Nanobody substitutions against a Caballeronia DUF6471 protein

The target was a DUF6471 domain-containing protein from Caballeronia, and the sequence used may represent one domain of it. The site was a surface of helices and adjoining loops, mixing hydrophobic side chains with polar and acidic ones. All structures and outcomes were computational predictions, not experimental measurements.

Target sequence: MTDAERAWADLASRVARVALTRKDISYAALVEALATIGIAESERAIVSRVSRGTLRLSMLLQILSVGGNRLPRLWLQAFTAVDDWPSAAQAVIRAELSQRSDAVGPPIVTTKELAHRLQSFGAPVTLPTLSAHVASGTMPLALFLQCITALNSRSLDDFIDFEDLLAVAQSKK

Starting nanobody (VHH, 114 residues): QVQLVESGGGLVQAEGSLRLSCLVSGDIFNTLIWGWYRQAPGKQREFVARIVFGDYIDYADSVRGRFTISKDNSKKTLYLQMGSLQPEDTAVYYCRLGLNPAYWGQGTQVTVSS

Computed backbone of the complex, before any changes:
Amino acid sequence: MTDAERAWADLASRVARVALTRKDISYAALVEALATIGIAESERAIVSRVSRGTLRLSMLLQILSVGGNRLPRLWLQAFTAVDDWPSAAQAVIRAELSQRSDAVGPPIVTTKELAHRLQSFGAPVTLPTLSAHVASGTMPLALFLQCITALNSRSLDDFIDFEDLLAVAQSKK
Amino acid sequence: QVQLVESGGGLVQAEGSLRLSCLVSGDIFNTLIWGWYRQAPGKQREFVARIVFGDYIDYADSVRGRFTISKDNSKKTLYLQMGSLQPEDTAVYYCRLGLNPAYWGQGTQVTVSS
Repeated sequence: MTDAERAWADLASRVARVALTRKDISYAALVEALATIGIAESERAIVSRVSRGTLRLSMLLQILSVGGNRLPRLWLQAFTAVDDWPSAAQAVIRAELSQRSDAVGPPIVTTKELAHRLQSFGAPVTLPTLSAHVASGTMPLALFLQCITALNSRSLDDFIDFEDLLAVAQSKK
Repeated sequence: QVQLVESGGGLVQAEGSLRLSCLVSGDIFNTLIWGWYRQAPGKQREFVARIVFGDYIDYADSVRGRFTISKDNSKKTLYLQMGSLQPEDTAVYYCRLGLNPAYWGQGTQVTVSS
């Protein structure tokens, strides 16, 4: 892994660990709680994904659900008619791309424009890869953090300081 | 072990009302989505109402204005108040916890006679 990819994965790990710590959830309790929402994962797999920061955005949403965490209203309003966790993740991503279209402000950010912004961050992603993740709801949390940084989104302020996201984006290493 | 136990179904005349209850057995009430679904004979199970993260409420267009979803956290119970019932509301009603994959109750029959 590149140093940039590792830095974003470390931030993703921190977000997931903060979400767990704020609700005093152990990994053993998380395994049991995920089973209650139909997600069968071994403790070993969950610990590995969280510690390495390789979890998907959909898994963060599962963690937040189990913990009863407050979500941004932008995300909650986007959850109309979602039926599964990839669809919930897709709704979140699309809500972040369109956040200014719901209020006075600039137009919707296209995936092409988002890919352009991300390419300046040192952890490159291609437009086809980004588009596939947006379409399927399979986006890694580390990539999602890059996206909300590029969108100036404060949706995760309860879990990570935006300044820390910006510092990694600006490091260009 | 988690069990979802529905009650309150039955036979009712058109324009009548029923209140369905779904009691959750176990210590899991903090979930993303609570919901009611229904399945009429020969049809696919369809969405009726849901509560997202305890605050955001969504209804199918066919029941909006007639049905009300609510929950009581202290009783670990989800409710569906059904008013202005019509024969096309006849179905087995299911309580659902979570997204797919999800926990489902056994269902309770609602029959609306004309």

Numbering runs sequentially along each chain and follows no antibody scheme. Residues belong to the binder unless identified as the target's. Each trial was built on and compared with the baseline, the best design up to that point.

Trial 1. T31D/L99V/N100H changed CDR1 and CDR3. Thr31 had grazed target Ile37 and Ser65, Leu99 had packed against target Asp83, Asp84 and Trp85, and Asn100 had shared a backbone hydrogen bond with that Asp83. The variant ranked far worse and was dropped. It had no reliable pose. Shortening Leu99 or putting a charge beside a hydrophobic residue may have hurt, but the effects could not be separated.

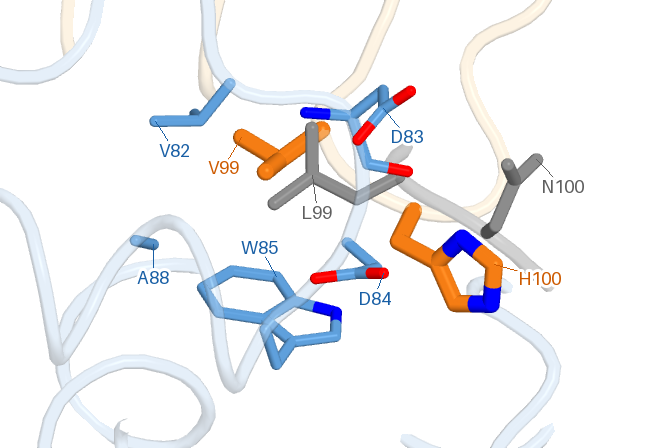
L99V/N100H near target Asp83, Asp84 and Trp85, with old side chains in gray, new ones in orange and target residues in blue. Throughout, dashed lines are the polar contacts of just the one model drawn; the text goes by what most predictions agree on, which may be fewer bonds.

Trial 2. L97H altered a CDR3 leucine that had no consistent contact with the target. It was predicted to destabilize the complex and was not kept. The binder no longer docked with confidence. Lost contacts could not explain this, though the leucine may have supported the loop's shape in a way polar histidine could not.

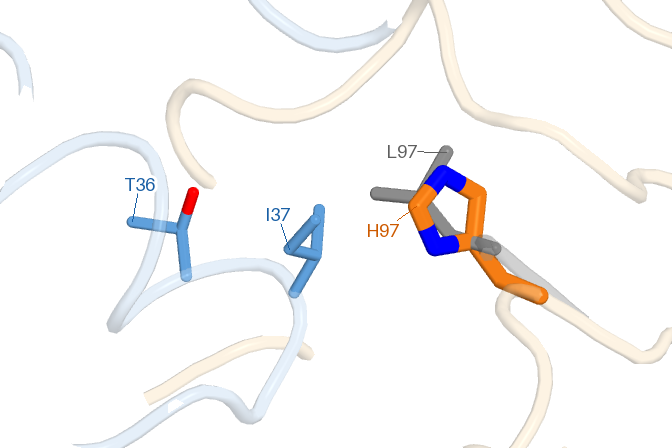
L97H with target Thr36 and Ile37.

Trial 3. T31I/A102G replaced Thr31, at the edge of target Ile37 and Ser65, and CDR3 Ala102, which had no stable contact. The pair ranked about level with the baseline, which stayed in place. Ile31 made no lasting contact, but Gly102 formed a backbone hydrogen bond with target Ile37, and Phe29 gained packing on target Ile25, Ala33 and Val66. These additions brought no net benefit.

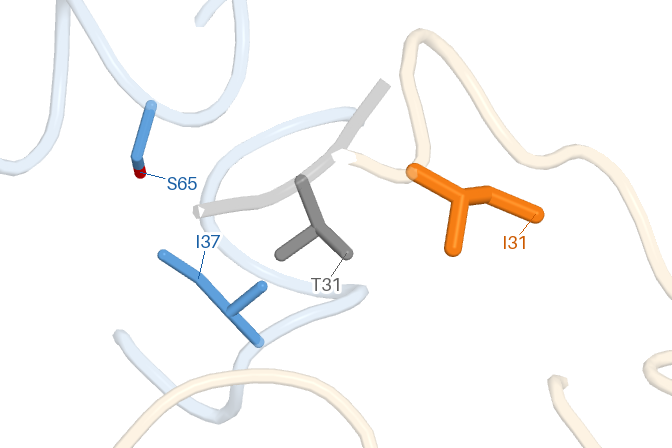
T31I beside target Ile37 and Ser65.

Trial 4. Y56V/I57T/D58G rewrote a stretch of CDR2. Tyr56 had rested on target Leu76 and Gln77, Ile57 had no persistent contact, and Asp58 had brushed target Thr80. The variant outperformed the baseline in silico and replaced it. Val56 kept the tyrosine's partners and added target Thr80, which Thr57 and Gly58 only skimmed. Arg50 gained packing on that threonine and a salt bridge to target Asp83, while Ile33 reached target Phe79. Smaller side chains may have let CDR2 settle closer, and removing Asp58 may have freed Arg50 to pair with the target, but no substitution was tested alone.

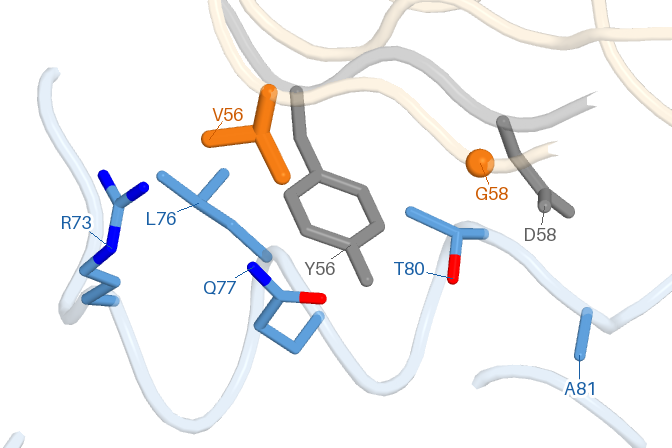
Y56V/D58G near target Leu76, Gln77 and Thr80.

Trial 5. V52W enlarged a CDR2 residue that had packed on target Phe79 and Thr80. The substitution was computed to be unfavorable, so valine stayed. Trp52 held only target Phe79, and Ile33, Phe53 and Val56 lost contacts with target Phe79, Leu76 and Gln77, respectively. New contacts from Thr31 and Leu97 did not compensate. The indole probably pushed its neighbors away from the helix.

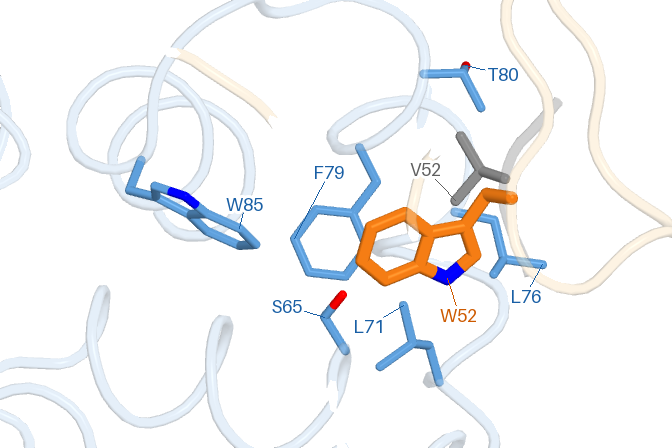
V52W with target Leu76, Phe79 and Thr80.

Trial 6. R50F/V56T changed two CDR2 positions. Arg50 had hydrogen-bonded to the backbone of target Thr80 and Val82 and formed a salt bridge with target Asp83, while Val56 had lain against target Leu76, Gln77 and Thr80. The pair underperformed badly in silico and was discarded. No dependable pose emerged. Phenylalanine can supply neither arginine's charge nor its hydrogen bonds, a plausible cause, although threonine also made a packing position more polar.

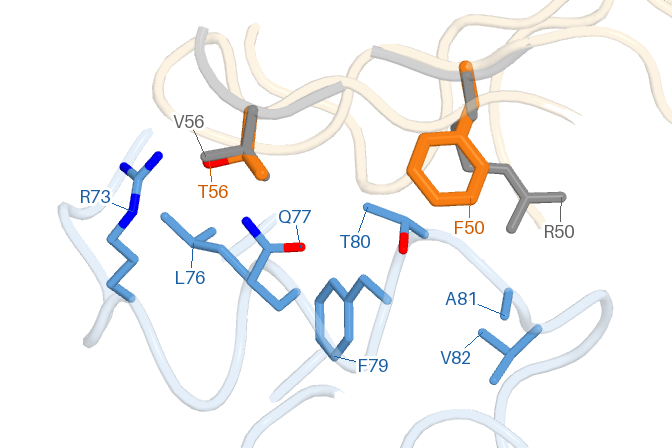
R50F/V56T near target Leu76, Thr80 and Val82, with the variant laid onto the earlier design's pose.

Trial 7. V52L lengthened the valine lying against target Phe79 and Thr80. It ranked worse, leaving the baseline unchanged. Like tryptophan, leucine retained target Phe79 but lost Thr80. Phe53 came away from target Leu76 and Phe79, and Val56 from target Gln77. Even one extra carbon seemed to fit poorly here, suggesting that shape mattered as well as hydrophobicity.

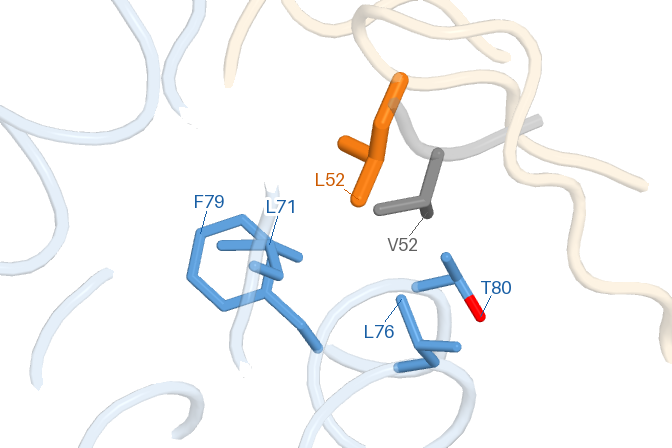
V52L with target Leu76, Phe79 and Thr80.

Trial 8. T31I was applied alone, replacing a CDR1 threonine that now only grazed target Ser65. It was predicted to stabilize the complex and was carried forward. Ile31 lightly touched target Ile37. Phe29 gained packing on target Thr36, Tyr103 moved its hydrogen bond from the backbone of target Ala35 to that of Thr36, and Phe53 left target Phe79. A nonpolar side chain may have suited this spot, though so faint a contact hardly explained the gain. The same substitution had been part of the neutral pair in trial 3, so its value may have depended on context.

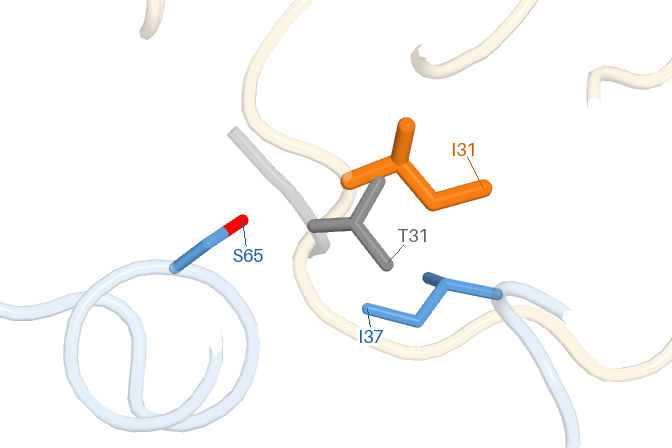
T31I near target Ile37 and Ser65.

Trial 9. F29M/R50Y/R96F touched all three CDRs. Phe29 had packed on target Ala33 and Thr36. Arg50 had bonded to the backbone of target Phe79, Thr80 and Val82, and both arginines had formed salt bridges with target Asp83. The combination was computed to be strongly unfavorable and was set aside. The binder adopted a different pose, with Tyr50 on target Ile37 and Trp85, Phe96 on target Thr36, and Met29 without a regular partner. Removing both positive charges probably released the anchor at the aspartate.

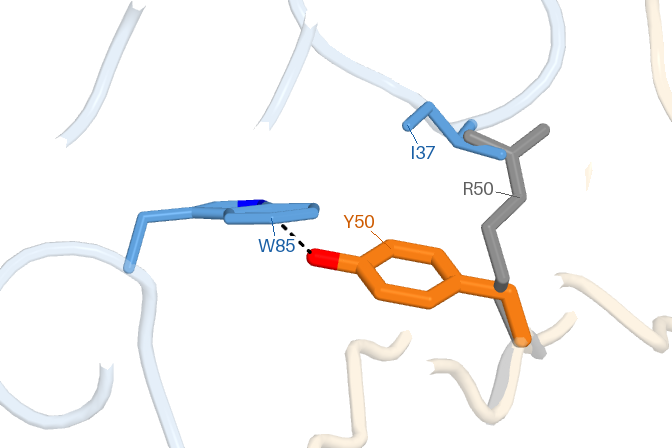
R50Y with target Ile37 and Trp85, with the old binder laid onto the new pose.

Trial 10. V52L/V56T replaced two CDR2 valines, the first on target Phe79 and Thr80 and the second on target Leu76 and Gln77. The variant ranked far below the baseline and was not retained. Its placement was uncertain. V52L alone had cost less on an earlier baseline, hinting that a hydroxyl at position 56 added to the penalty.

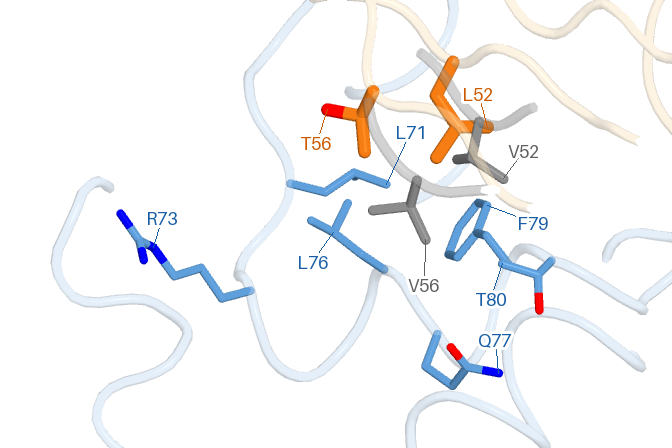
V52L/V56T near target Leu76, Gln77, Phe79 and Thr80.

Trial 11. F53G removed a CDR2 aromatic ring that by now made only glancing contact with target Gly68 and Asn69. It outperformed the baseline by a wide margin in silico and was adopted. Gly53 had no steady contact itself, but Leu32 gained a backbone hydrogen bond with target Ser65, Ile31 packed on target Val66, and framework Val2 met target Thr36. Phe29 left that threonine, and Arg96 lost its bonds to target Asp83. The ring may have been holding CDR1 off the surface, or glycine may have eased the CDR2 turn.

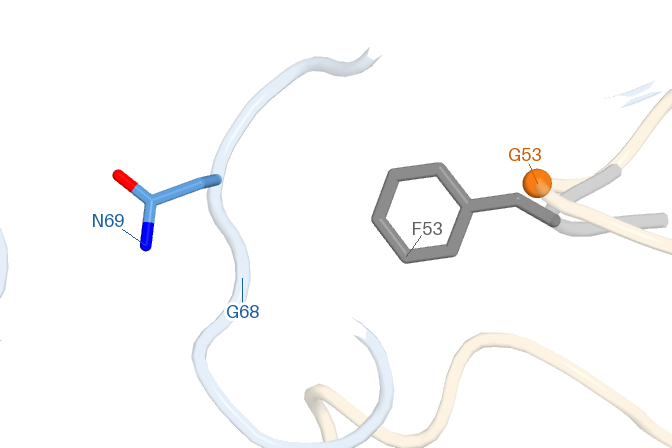
F53G beside target Gly68 and Asn69.

Trial 12. R50E/P101A/Y103V reversed the charge facing target Asp83 and trimmed two CDR3 residues. Arg50 had held that aspartate and the nearby backbone, Pro101 had packed on target Ile39, and Tyr103 on target Gly38. The set was predicted to destabilize the complex severely and was dropped. No credible pose remained. Repulsion between glutamate and aspartate was a likely contributor, perhaps compounded by reduced CDR3 packing.

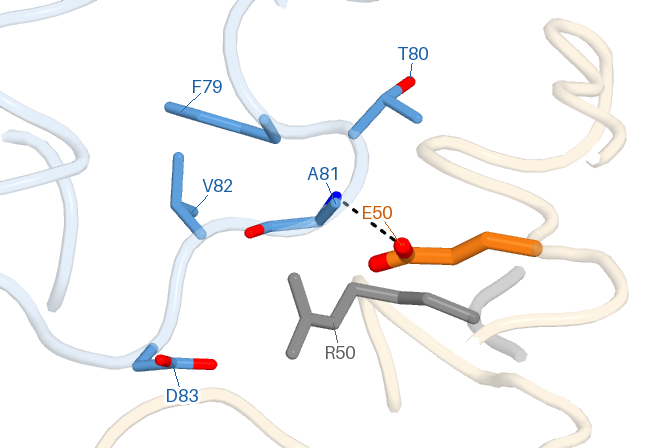
R50E near target Thr80, Val82 and Asp83.

Trial 13. G54E/A102G changed one residue each in CDR2 and CDR3, neither of which had consistently touched the target. The pair was computed to be favorable and became the baseline. Glu54 stayed clear of the target, while Gly102 formed the backbone hydrogen bond with target Ile37 seen in trial 3. Tyr103 shifted from target Gly38 to Ile37, and Arg96 regained its salt bridge with target Asp83, though Arg50 and Asn100 each lost a hydrogen bond. Glycine's flexibility may have let the backbones meet, but a contribution from Glu54 could not be excluded.

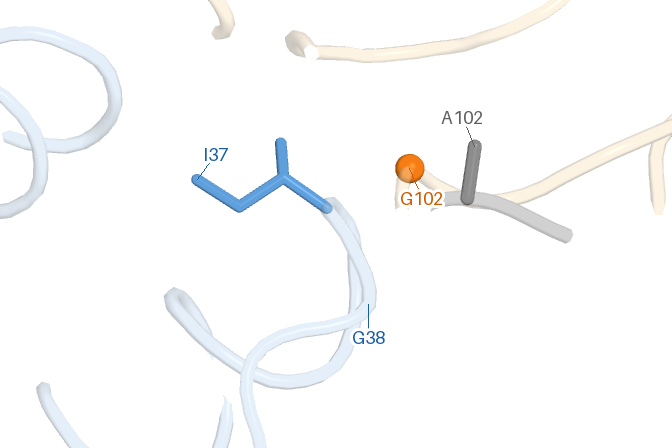
A102G with target Ile37 and Gly38.

Trial 14. R50M/V52T/P101M replaced the arginine bound to target Thr80, Val82 and Asp83, the valine packed on target Leu76, Phe79 and Thr80, and the proline against target Ile39. The variant ranked much worse and was discarded. It could not be placed with confidence. Methionine offers length without arginine's polar bonds, although the hydroxyl at 52 or the loss of proline's rigidity could also have mattered.

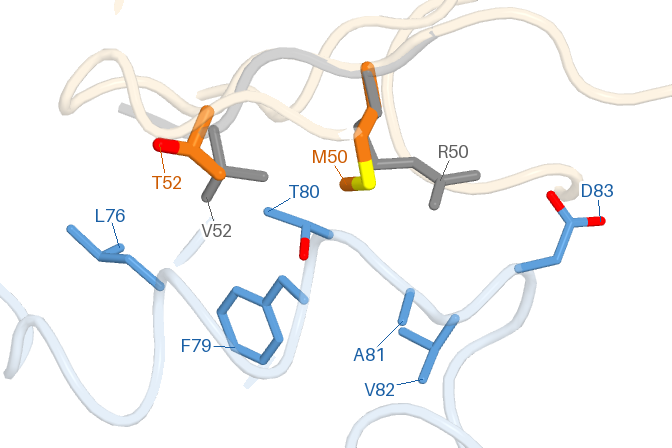
R50M/V52T near target Phe79, Thr80 and Asp83, with the variant laid onto the earlier design's pose.

Trial 15. I33Y/G58N/G102L enlarged a residue in each CDR. Ile33 had packed on target Phe79 and Trp85, Gly58 had skimmed target Thr80, and Gly102 had bonded to the backbone of target Ile37. The variant underperformed heavily in silico and was not kept. Tyr33 hydrogen-bonded to target Val82 and Asp83, and Asn58 to target Thr80. However, Leu102 lost the backbone bond, Ile31 left target Ile37 and Val66, and Leu32 lost its bond to target Ser65. The new polar contacts apparently could not repay the lost packing and backbone pairing.

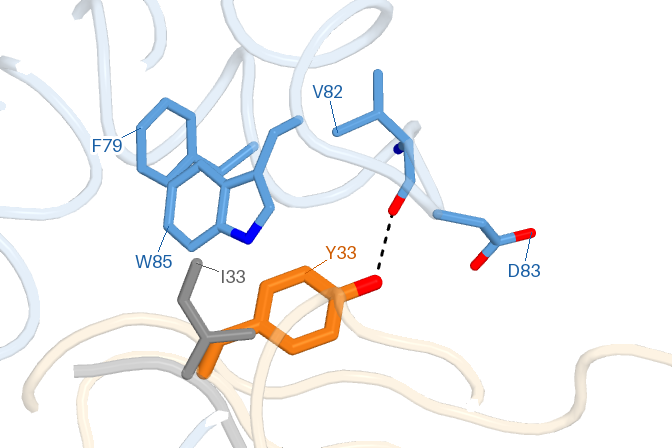
I33Y with target Phe79, Val82, Asp83 and Trp85.

The best design overall came from trial 13 and carried T31I/F53G/G54E/Y56V/I57T/D58G/A102G. It ranked far better than the start and had a confidently predicted interface.

Final sequence: QVQLVESGGGLVQAEGSLRLSCLVSGDIFNILIWGWYRQAPGKQREFVARIVGEDVTGYADSVRGRFTISKDNSKKTLYLQMGSLQPEDTAVYYCRLGLNPGYWGQGTQVTVSS

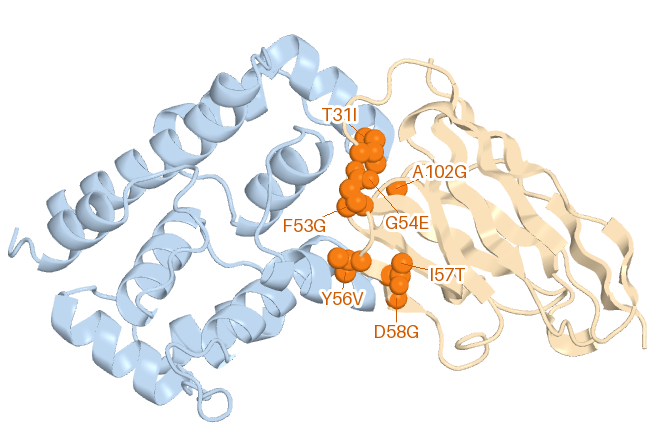
The final complex, with the target in pale blue, the binder in pale orange and side chains that differ from the start as orange spheres.

Against this target, the predictions favored arginine at binder position 50, pairing with target Asp83 and the backbone of target Thr80 and Val82. Every variant lacking it fared far worse, although all carried other substitutions. Arg96 and framework Tyr37 also engaged that aspartate, but the Arg96 salt bridge appeared less essential.

Around this anchor, the models favored compact hydrophobic side chains: Val52 and Val56 along the target's Leu76 to Thr80 stretch, Ile33 on target Phe79 and Trp85, and Ile31 on target Ile37 and Val66. Leu99 and Pro101 added packing on target Trp85 and Ile39, respectively. Glycine was preferred at 53, and the best design also had it at 58 and 102, with the backbones of Leu32, Asn100 and Gly102 bonded to target Ser65, Asp83 and Ile37, respectively. The predictions argued against larger residues at 52, restoring phenylalanine at 53 and histidine at 97. Less certainly, they also disfavored neutral or acidic residues at 50, threonine at 56 and added bulk at 33 or 102.